Single replacements in a nanobody modelled against an OmpR/PhoB-type domain

The target was an OmpR/PhoB-type domain-containing protein from the Terrabacteria group.

Target sequence: MNSPRRGILQYGHVTLNTDRRNLRFNGEELALSPLEARLLAVLIERAPRVSPPELLLTVLWPNGEGNWPLLTELLAALRAKLQENEVGCGLTYVAPFGHRLGLIRRGRNGEPDDM

Starting nanobody, numbered sequentially along the chain: EVQLVESGGGLVQAGDSLRLSCTASGRTSSIWAMAWFRQAPGKEREFVSVIFPSYGLADYADSVRGRFSISADSAKNTVYLQMNSLKPEDTAVYYCAVHLKRSYLGALRAGSWDHWGQGTQVTVSS

Predicted structure:
Amino acid sequence: MNSPRRGILQYGHVTLNTDRRNLRFNGEELALSPLEARLLAVLIERAPRVSPPELLLTVLWPNGEGNWPLLTELLAALRAKLQENEVGCGLTYVAPFGHRLGLIRRGRNGEPDDM
Amino acid sequence: EVQLVESGGGLVQAGDSLRLSCTASGRTSSIWAMAWFRQAPGKEREFVSVIFPSYGLADYADSVRGRFSISADSAKNTVYLQMNSLKPEDTAVYYCAVHLKRSYLGALRAGSWDHWGQGTQVTVSS
Repeated sequence: MNSPRRGILQYGHVTLNTDRRNLRFNGEELALSPLEARLLAVLIERAPRVSPPELLLTVLWPNGEGNWPLLTELLAALRAKLQENEVGCGLTYVAPFGHRLGLIRRGRNGEPDDM
Repeated sequence: EVQLVESGGGLVQAGDSLRLSCTASGRTSSIWAMAWFRQAPGKEREFVSVIFPSYGLADYADSVRGRFSISADSAKNTVYLQMNSLKPEDTAVYYCAVHLKRSYLGALRAGSWDHWGQGTQVTVSS
């Protein structure tokens, strides 16, 4: 039941509500922009697989309004939000293939280095 | 060299369902994504749905999410669009489009659809 990217998507301890563009984690909430929510939904749906830039461009801007700089800015924005709010997941660039989502183990046990 | 044939359009009442089909023929081995677009009279063509069979990914425009479902039969080179709970606003010519795999990424850009079908009319009366 992957066809519509709507409703509730779960990834580890993180829950994305795609209709509300709201991310819940560790009892906290974070609002996402429309494109940030769409990007995160795709990355959750495919995790831990790598998504090539052309895939992301096509799914995010199917009418042709997107380009590499716009994707780069969007990826950076989402990455920053996830990191700054300590959501516990993050984006990894797997050169030259693309981007994937991974879980970050935080806290007393060590550095973030999980997938 | 790739030909696309849509079928399944028609005249229906609001609330009805329709299933569109699009079959690709010719040099289909490089088809990477298949999509549905639509164009209503006097409006720009707009995205409806896309499927990337090799990636197990499908997506939808917000206006159809939850009502439309895209699926593919790779053995038949066919993509389907199941349209439920149709509204008069869904009235349009529906086009199938395909995205071919690129061997060179130097000119990467979004939404570069390589081949288009002739379209099939869907009319939803109130």

All structures and binding outcomes here are computed predictions, with no measurements behind them.

The first mutant, Y55->F in CDR2 of the binder, kept predicted affinity at about the level of the starting sequence. Like tyrosine, phenylalanine lay against target R46, P52 and L55 and formed a backbone hydrogen bond to R46. The tyrosine hydroxyl therefore appeared to contribute little. The starting design remained the parent sequence, the best so far and the one from which the next mutant was made.

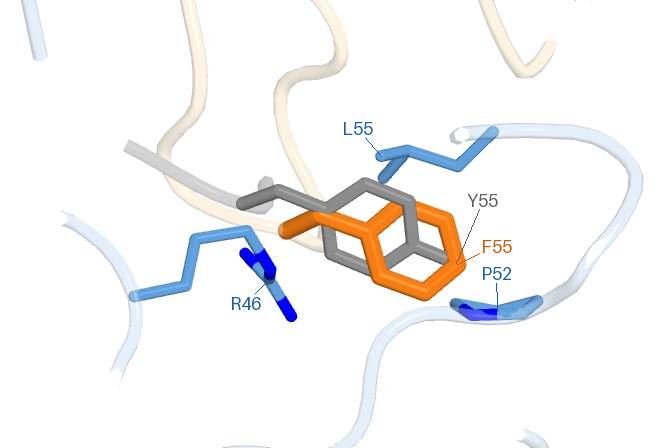
Binder Y55->F with target R46, P52 and L55, showing the old side chain in gray, the new one in orange and target residues in blue. Throughout, dashed lines are the polar contacts of just the one model drawn; the discussion ignores those that don't recur across predictions.

The predicted effect of G56->E on binding was favorable. Glycine at this CDR2 position had made no persistent contact with the target, whereas glutamate formed a salt bridge with R49 in a target loop. The gain probably came from pairing an acidic side chain with that arginine at no cost to the neighboring contacts. E56 was carried forward into the parent sequence.

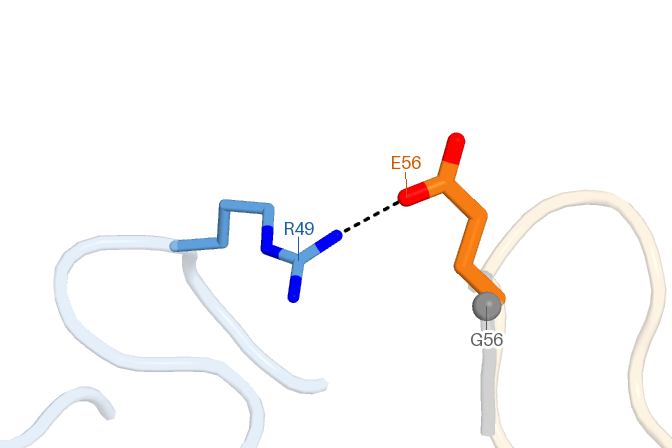
Binder G56->E with target R49.

In the G111->S mutant, the binder's modelled hold on the target was essentially unchanged. The CDR3 glycine had only grazed target T58, W61, P62, N63 and G64, and serine made similarly marginal contact with target E54, T58 and G64. There seemed to be room for a small polar side chain but no firm partner for it. G111 was retained.

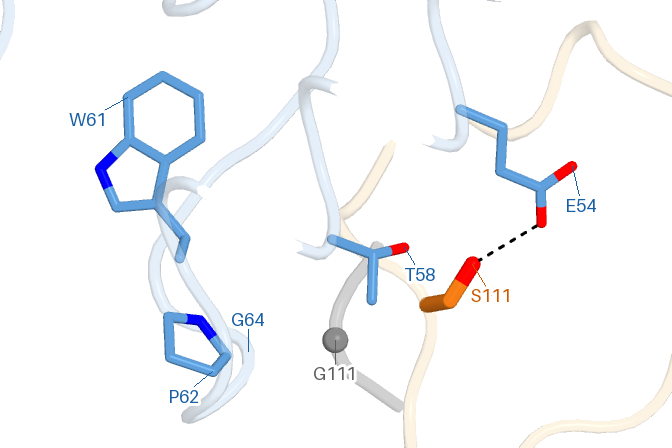
Binder G111->S with target E54, T58, W61, P62 and G64.

Relative to the parent sequence, L105->A left predicted affinity near baseline. Neither leucine nor alanine at this CDR3 position engaged the target consistently, so shortening the side chain presumably removed nothing that the interface relied on. The replacement was not adopted.

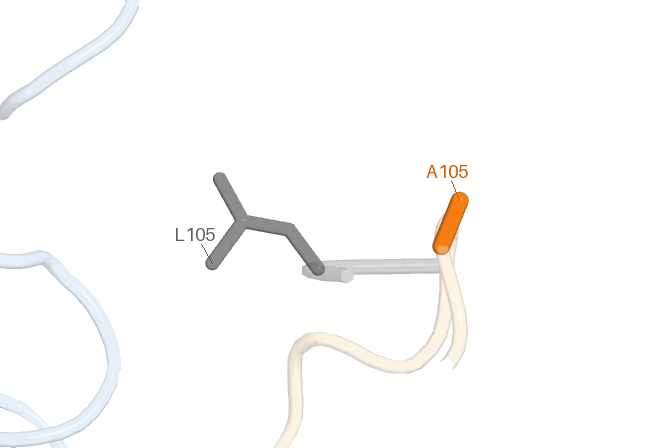
Binder L105->A, with the old binder laid onto the new pose and no target residue close enough to be drawn.

The replacement L108->P, also in CDR3, had a favorable computed effect on binding. In the parent sequence, leucine had rested against target W68. Proline kept that contact and also met target P53, while binder A110 gained packing against target G64. The proline ring offers a compact nonpolar surface that suits aromatic partners, and it restricts the backbone; either property may have helped to seat the loop. The parent sequence now carried both E56 and P108.

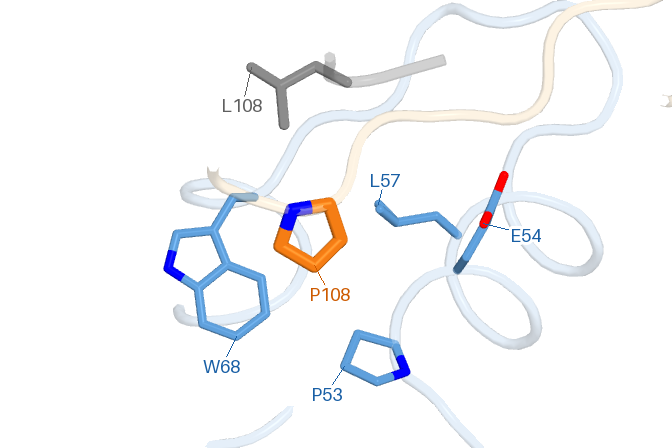
Binder L108->P with target P53, E54, L57 and W68, the old binder laid onto the new pose.

With Y55->R, the binder's predicted hold on the target was far weaker. Arginine preserved the backbone hydrogen bond to target R46 and the contacts with target P52 and L55, but it put a positive charge beside R46 where the aromatic ring had packed. Binder L57 also lost target V42 and R46, and binder W32 lost target T58. New contacts from binder D59, Y60 and G66 to target R6, S3 and N2, respectively, evidently did not compensate. Loss of the ring, perhaps aggravated by charge repulsion, was the likely cause. Y55 was kept.

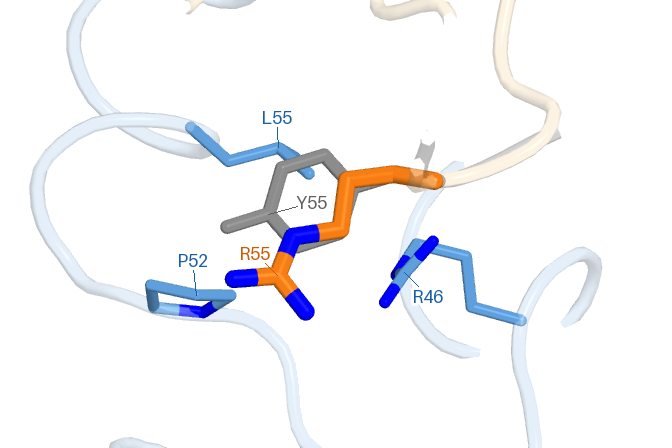
Binder Y55->R with target R46, P52 and L55.

Compared with the parent sequence, L57->P in the binder sharply lowered predicted affinity. This CDR2 leucine had nestled against target V42, R46 and L55, and with proline no reliable bound arrangement emerged. The mutant's contacts could therefore not be interpreted. Removing the projecting hydrophobic side chain was a plausible cause, and the backbone constraint of proline may have added to it. The mutant was discarded.

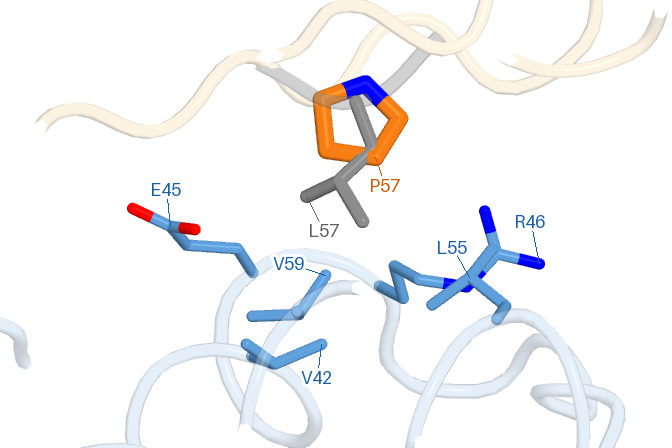
Binder L57->P with target V42, E45, R46, L55 and V59.

The modelled effect of A58->T on binding was negligible. Alanine at this CDR2 position had just brushed target E45, and threonine found no lasting partner. The contact between binder A110 and target G64 disappeared without an evident penalty. Position 58 seemed to carry little of the interface, and alanine stayed in the parent sequence.

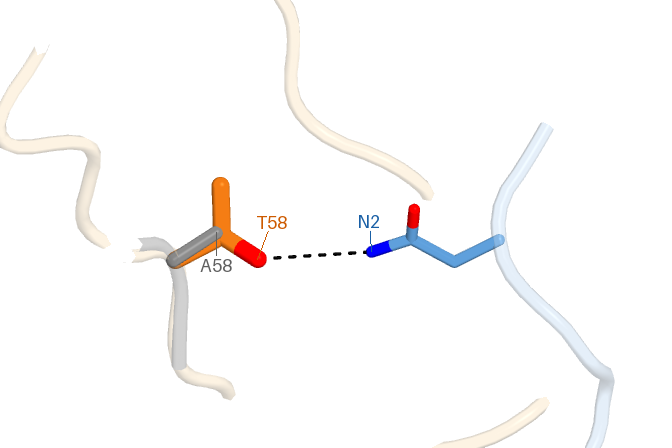
Binder A58->T with target N2.

The F52->I mutant was predicted to hold the target about as firmly as the parent sequence did. The CDR2 phenylalanine had covered target L55, T58 and V59, whereas isoleucine only skimmed L55. Binder L57 exchanged its contacts with target V42 and R46 for one with V59, and target S3 gained packing from binder Y60 and a backbone hydrogen bond from binder F68. These changes may have offset the missing ring, although the contacts did not clearly explain the tolerance. F52 was retained.

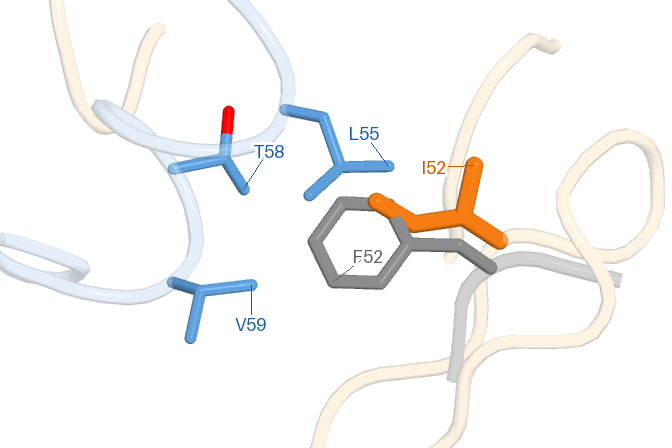
Binder F52->I with target L55, T58 and V59.

Against the parent sequence, H99->F reduced the expected affinity for the target. The CDR3 histidine had made only glancing contact with target T58. Phenylalanine packed against that residue, but binder W32 lost its own contact with it, and binder L57 came away from target V42. Binder Y60 and G66 gained contacts at the target's N-terminus. The larger ring may have disturbed better packing than it supplied, and H99 was kept.

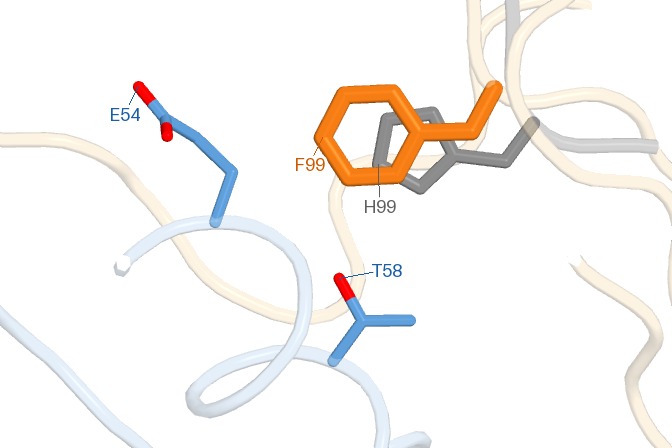
Binder H99->F with target E54 and T58.

For W113->Q, the predicted effect on binding was unfavorable. The CDR3 tryptophan had both lain against target T58 and donated a hydrogen bond to the backbone of target P62. Glutamine reproduced the hydrogen bond but not the packing, and binder W32 also lost contact with T58. This suggested that the broad indole surface mattered beyond its polar interaction. W113 remained in place.

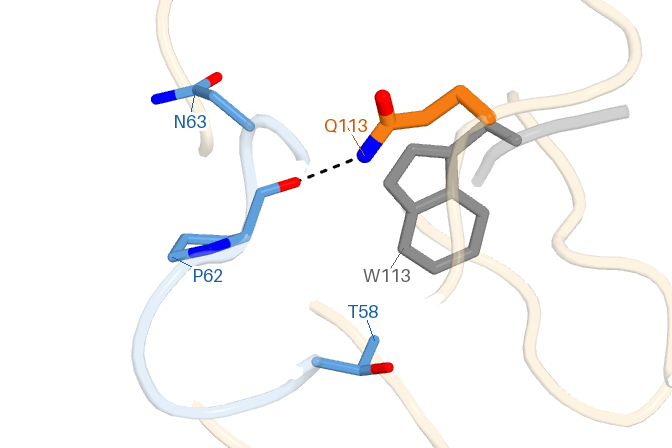
Binder W113->Q with target T58, P62 and N63.

In the L57->D mutant, the binder's computed hold on the target was much weaker. As with proline at this position, the binder could not be placed on the target with confidence. Aspartate is short and charged, a poor substitute for a leucine lying against target V42, R46 and L55, even though the arginine offered an opposite charge. Together, the two mutants pointed to a need for hydrophobic bulk at binder position 57, where leucine was retained.

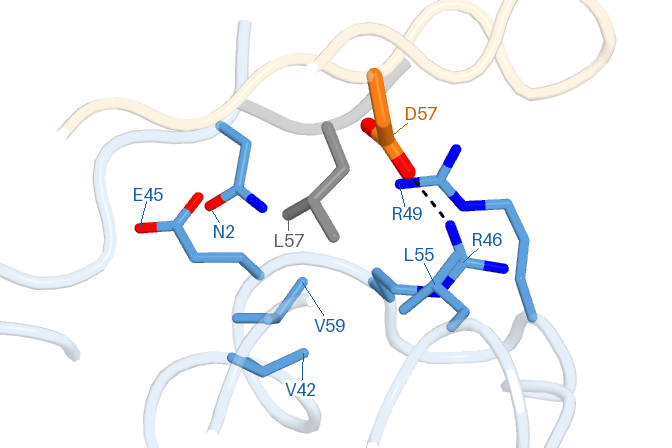
Binder L57->D with target residues including V42, E45, R46, R49, L55 and V59.

With the parent sequence as the baseline, Y104->R made little difference to predicted affinity. Neither side chain at this CDR3 position was in sustained contact with the target. Binder P108 lost target P53 and binder A110 lost target G64, which suggested that those two contacts were not essential in themselves. The replacement was not carried forward.

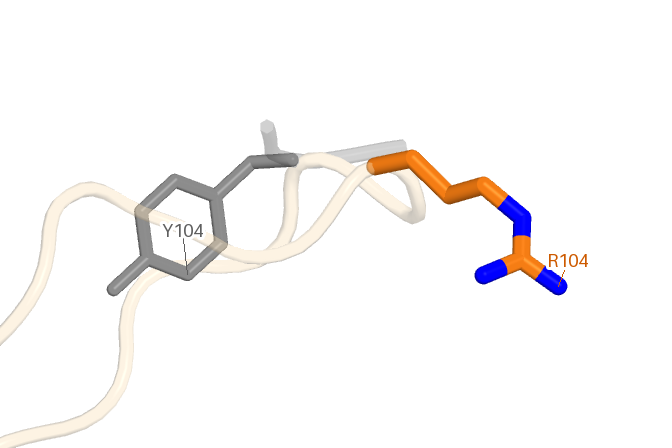
Binder Y104->R, with the old binder superposed on the new pose and no target residue near enough to be drawn.

The effect of P108->G on modelled binding was strongly unfavorable. Proline had sat against target P53 and W68, whereas glycine formed a backbone-to-backbone hydrogen bond with target P62, and the binder shifted on the target. In the new arrangement, binder R102 met target P52 and E54, and binder Y104 met target L57. However, binder W32, F47 and A110 lost their respective contacts with target T58, P62 and G64. Glycine lacks the nonpolar side chain that both leucine and proline had provided and is much more flexible, so it probably left CDR3 without an anchor at target W68. P108 was kept.

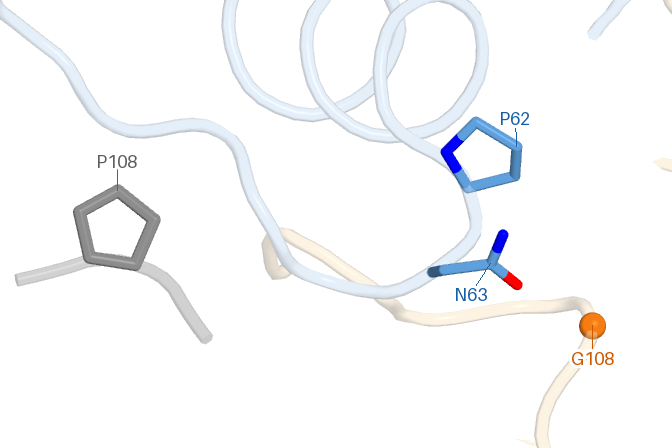
Binder P108->G with target P62 and N63, the old binder laid onto the new pose.

With A58->Y, the binder's expected hold on the target stayed about the same. Where alanine had scarcely reached target E45, tyrosine lay against target N2 and S3 and hydrogen-bonded to the S3 backbone. Binder S69 added a hydrogen bond to the backbone of target N2, and binder L57 gained target V59. Most of the new contacts involved the target's N-terminal end, which may be too mobile to offer much stabilization. The parent sequence kept A58.

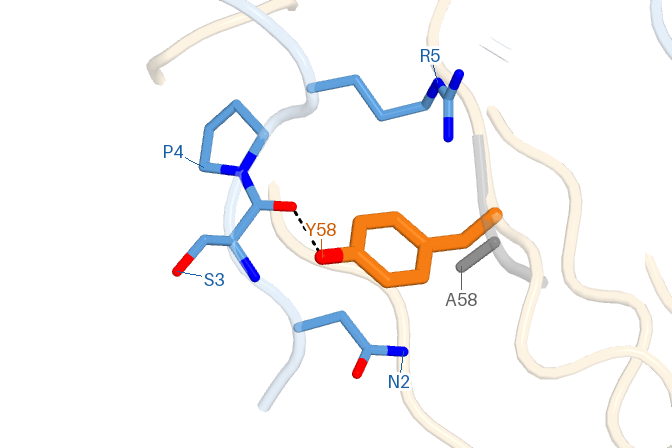
Binder A58->Y with target N2, S3, P4 and R5.

The replacement Y104->Q held predicted affinity close to that of the parent sequence. Glutamine, like tyrosine and arginine at this position, formed no stable contact with the target. The similar results for aromatic, charged and neutral polar side chains were consistent with a position outside the binding surface. Y104 was left as it was.

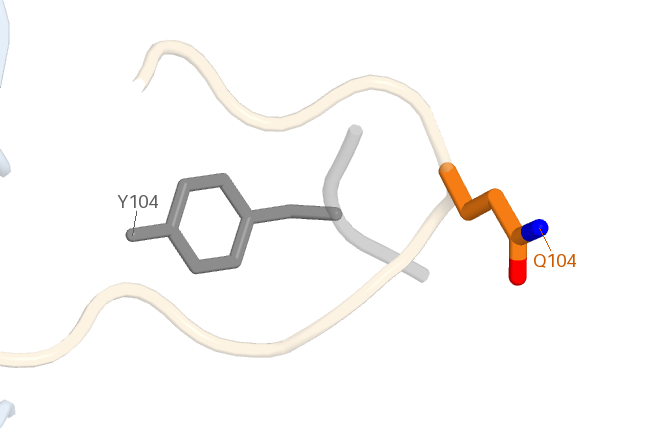
Binder Y104->Q, with the old binder overlaid on the new pose and no target residue close enough to be shown.

The computed effect of Y55->K on binding was highly unfavorable. Lysine kept the backbone hydrogen bond to target R46 and the contact with target L55, but gave up the packing against target R46 and P52. As in the arginine mutant, binder W32 lost target T58 and binder L57 lost target V42, while binder Y60 and G66 picked up contacts at the target's N-terminus. Since phenylalanine had been tolerated and neither basic residue was, the position appeared to favor an uncharged aromatic ring. The mutant was discarded.

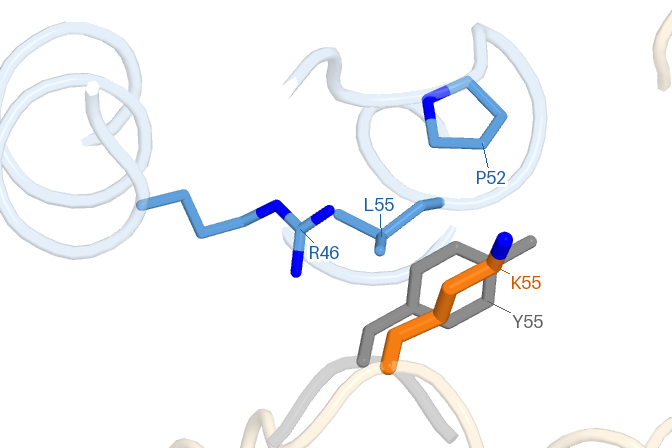
Binder Y55->K with target R46, P52 and L55.

The best design overall carried G56->E and L108->P. It was predicted to bind better than the starting nanobody, and its interface was modelled with moderate confidence.

Final sequence: EVQLVESGGGLVQAGDSLRLSCTASGRTSSIWAMAWFRQAPGKEREFVSVIFPSYELADYADSVRGRFSISADSAKNTVYLQMNSLKPEDTAVYYCAVHLKRSYLGAPRAGSWDHWGQGTQVTVSS

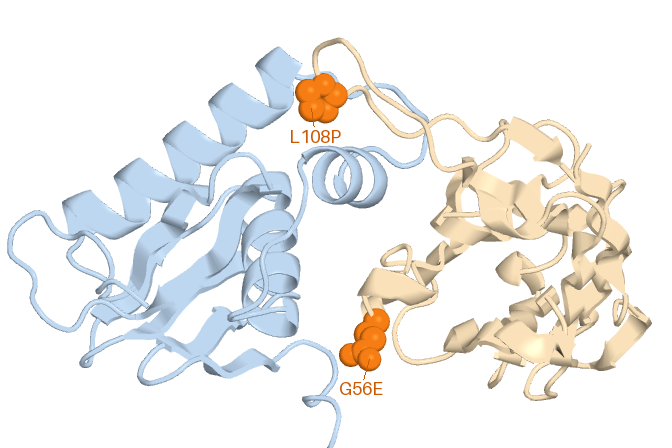
The whole final complex, with the target in pale blue, the binder in pale orange and the side chains introduced by G56->E and L108->P as orange spheres.

Taken together, the predictions favored a binder that covered the target surface around V42, R46, P52 and L55 with nonpolar CDR2 side chains: an aromatic ring at binder position 55, either tyrosine or phenylalanine, and leucine at position 57. Between them, they favored glutamate at position 56, paired with target R49. In CDR3 they preferred proline at position 108, against target W68, and tryptophan at position 113, where one side chain both covered target T58 and hydrogen-bonded to target P62. The final model also placed binder W32 against target E54, L55 and T58, binder F47 against target P62, and binder D59 in a salt bridge with target R38, although these positions were never varied. Binder F52 lay in the interface as well but tolerated isoleucine.

The predictions argued against a basic residue at binder position 55, proline or aspartate at 57, phenylalanine at 99, glycine at 108 and glutamine at 113. The replacements tried at binder positions 58, 104, 105 and 111 made little difference, and no mutant that added contacts with the target's N-terminus improved on its parent. Predicted binding was best served by preserving the aromatic and hydrophobic packing, with an acidic partner for target R49 and a rigid, nonpolar residue facing target W68.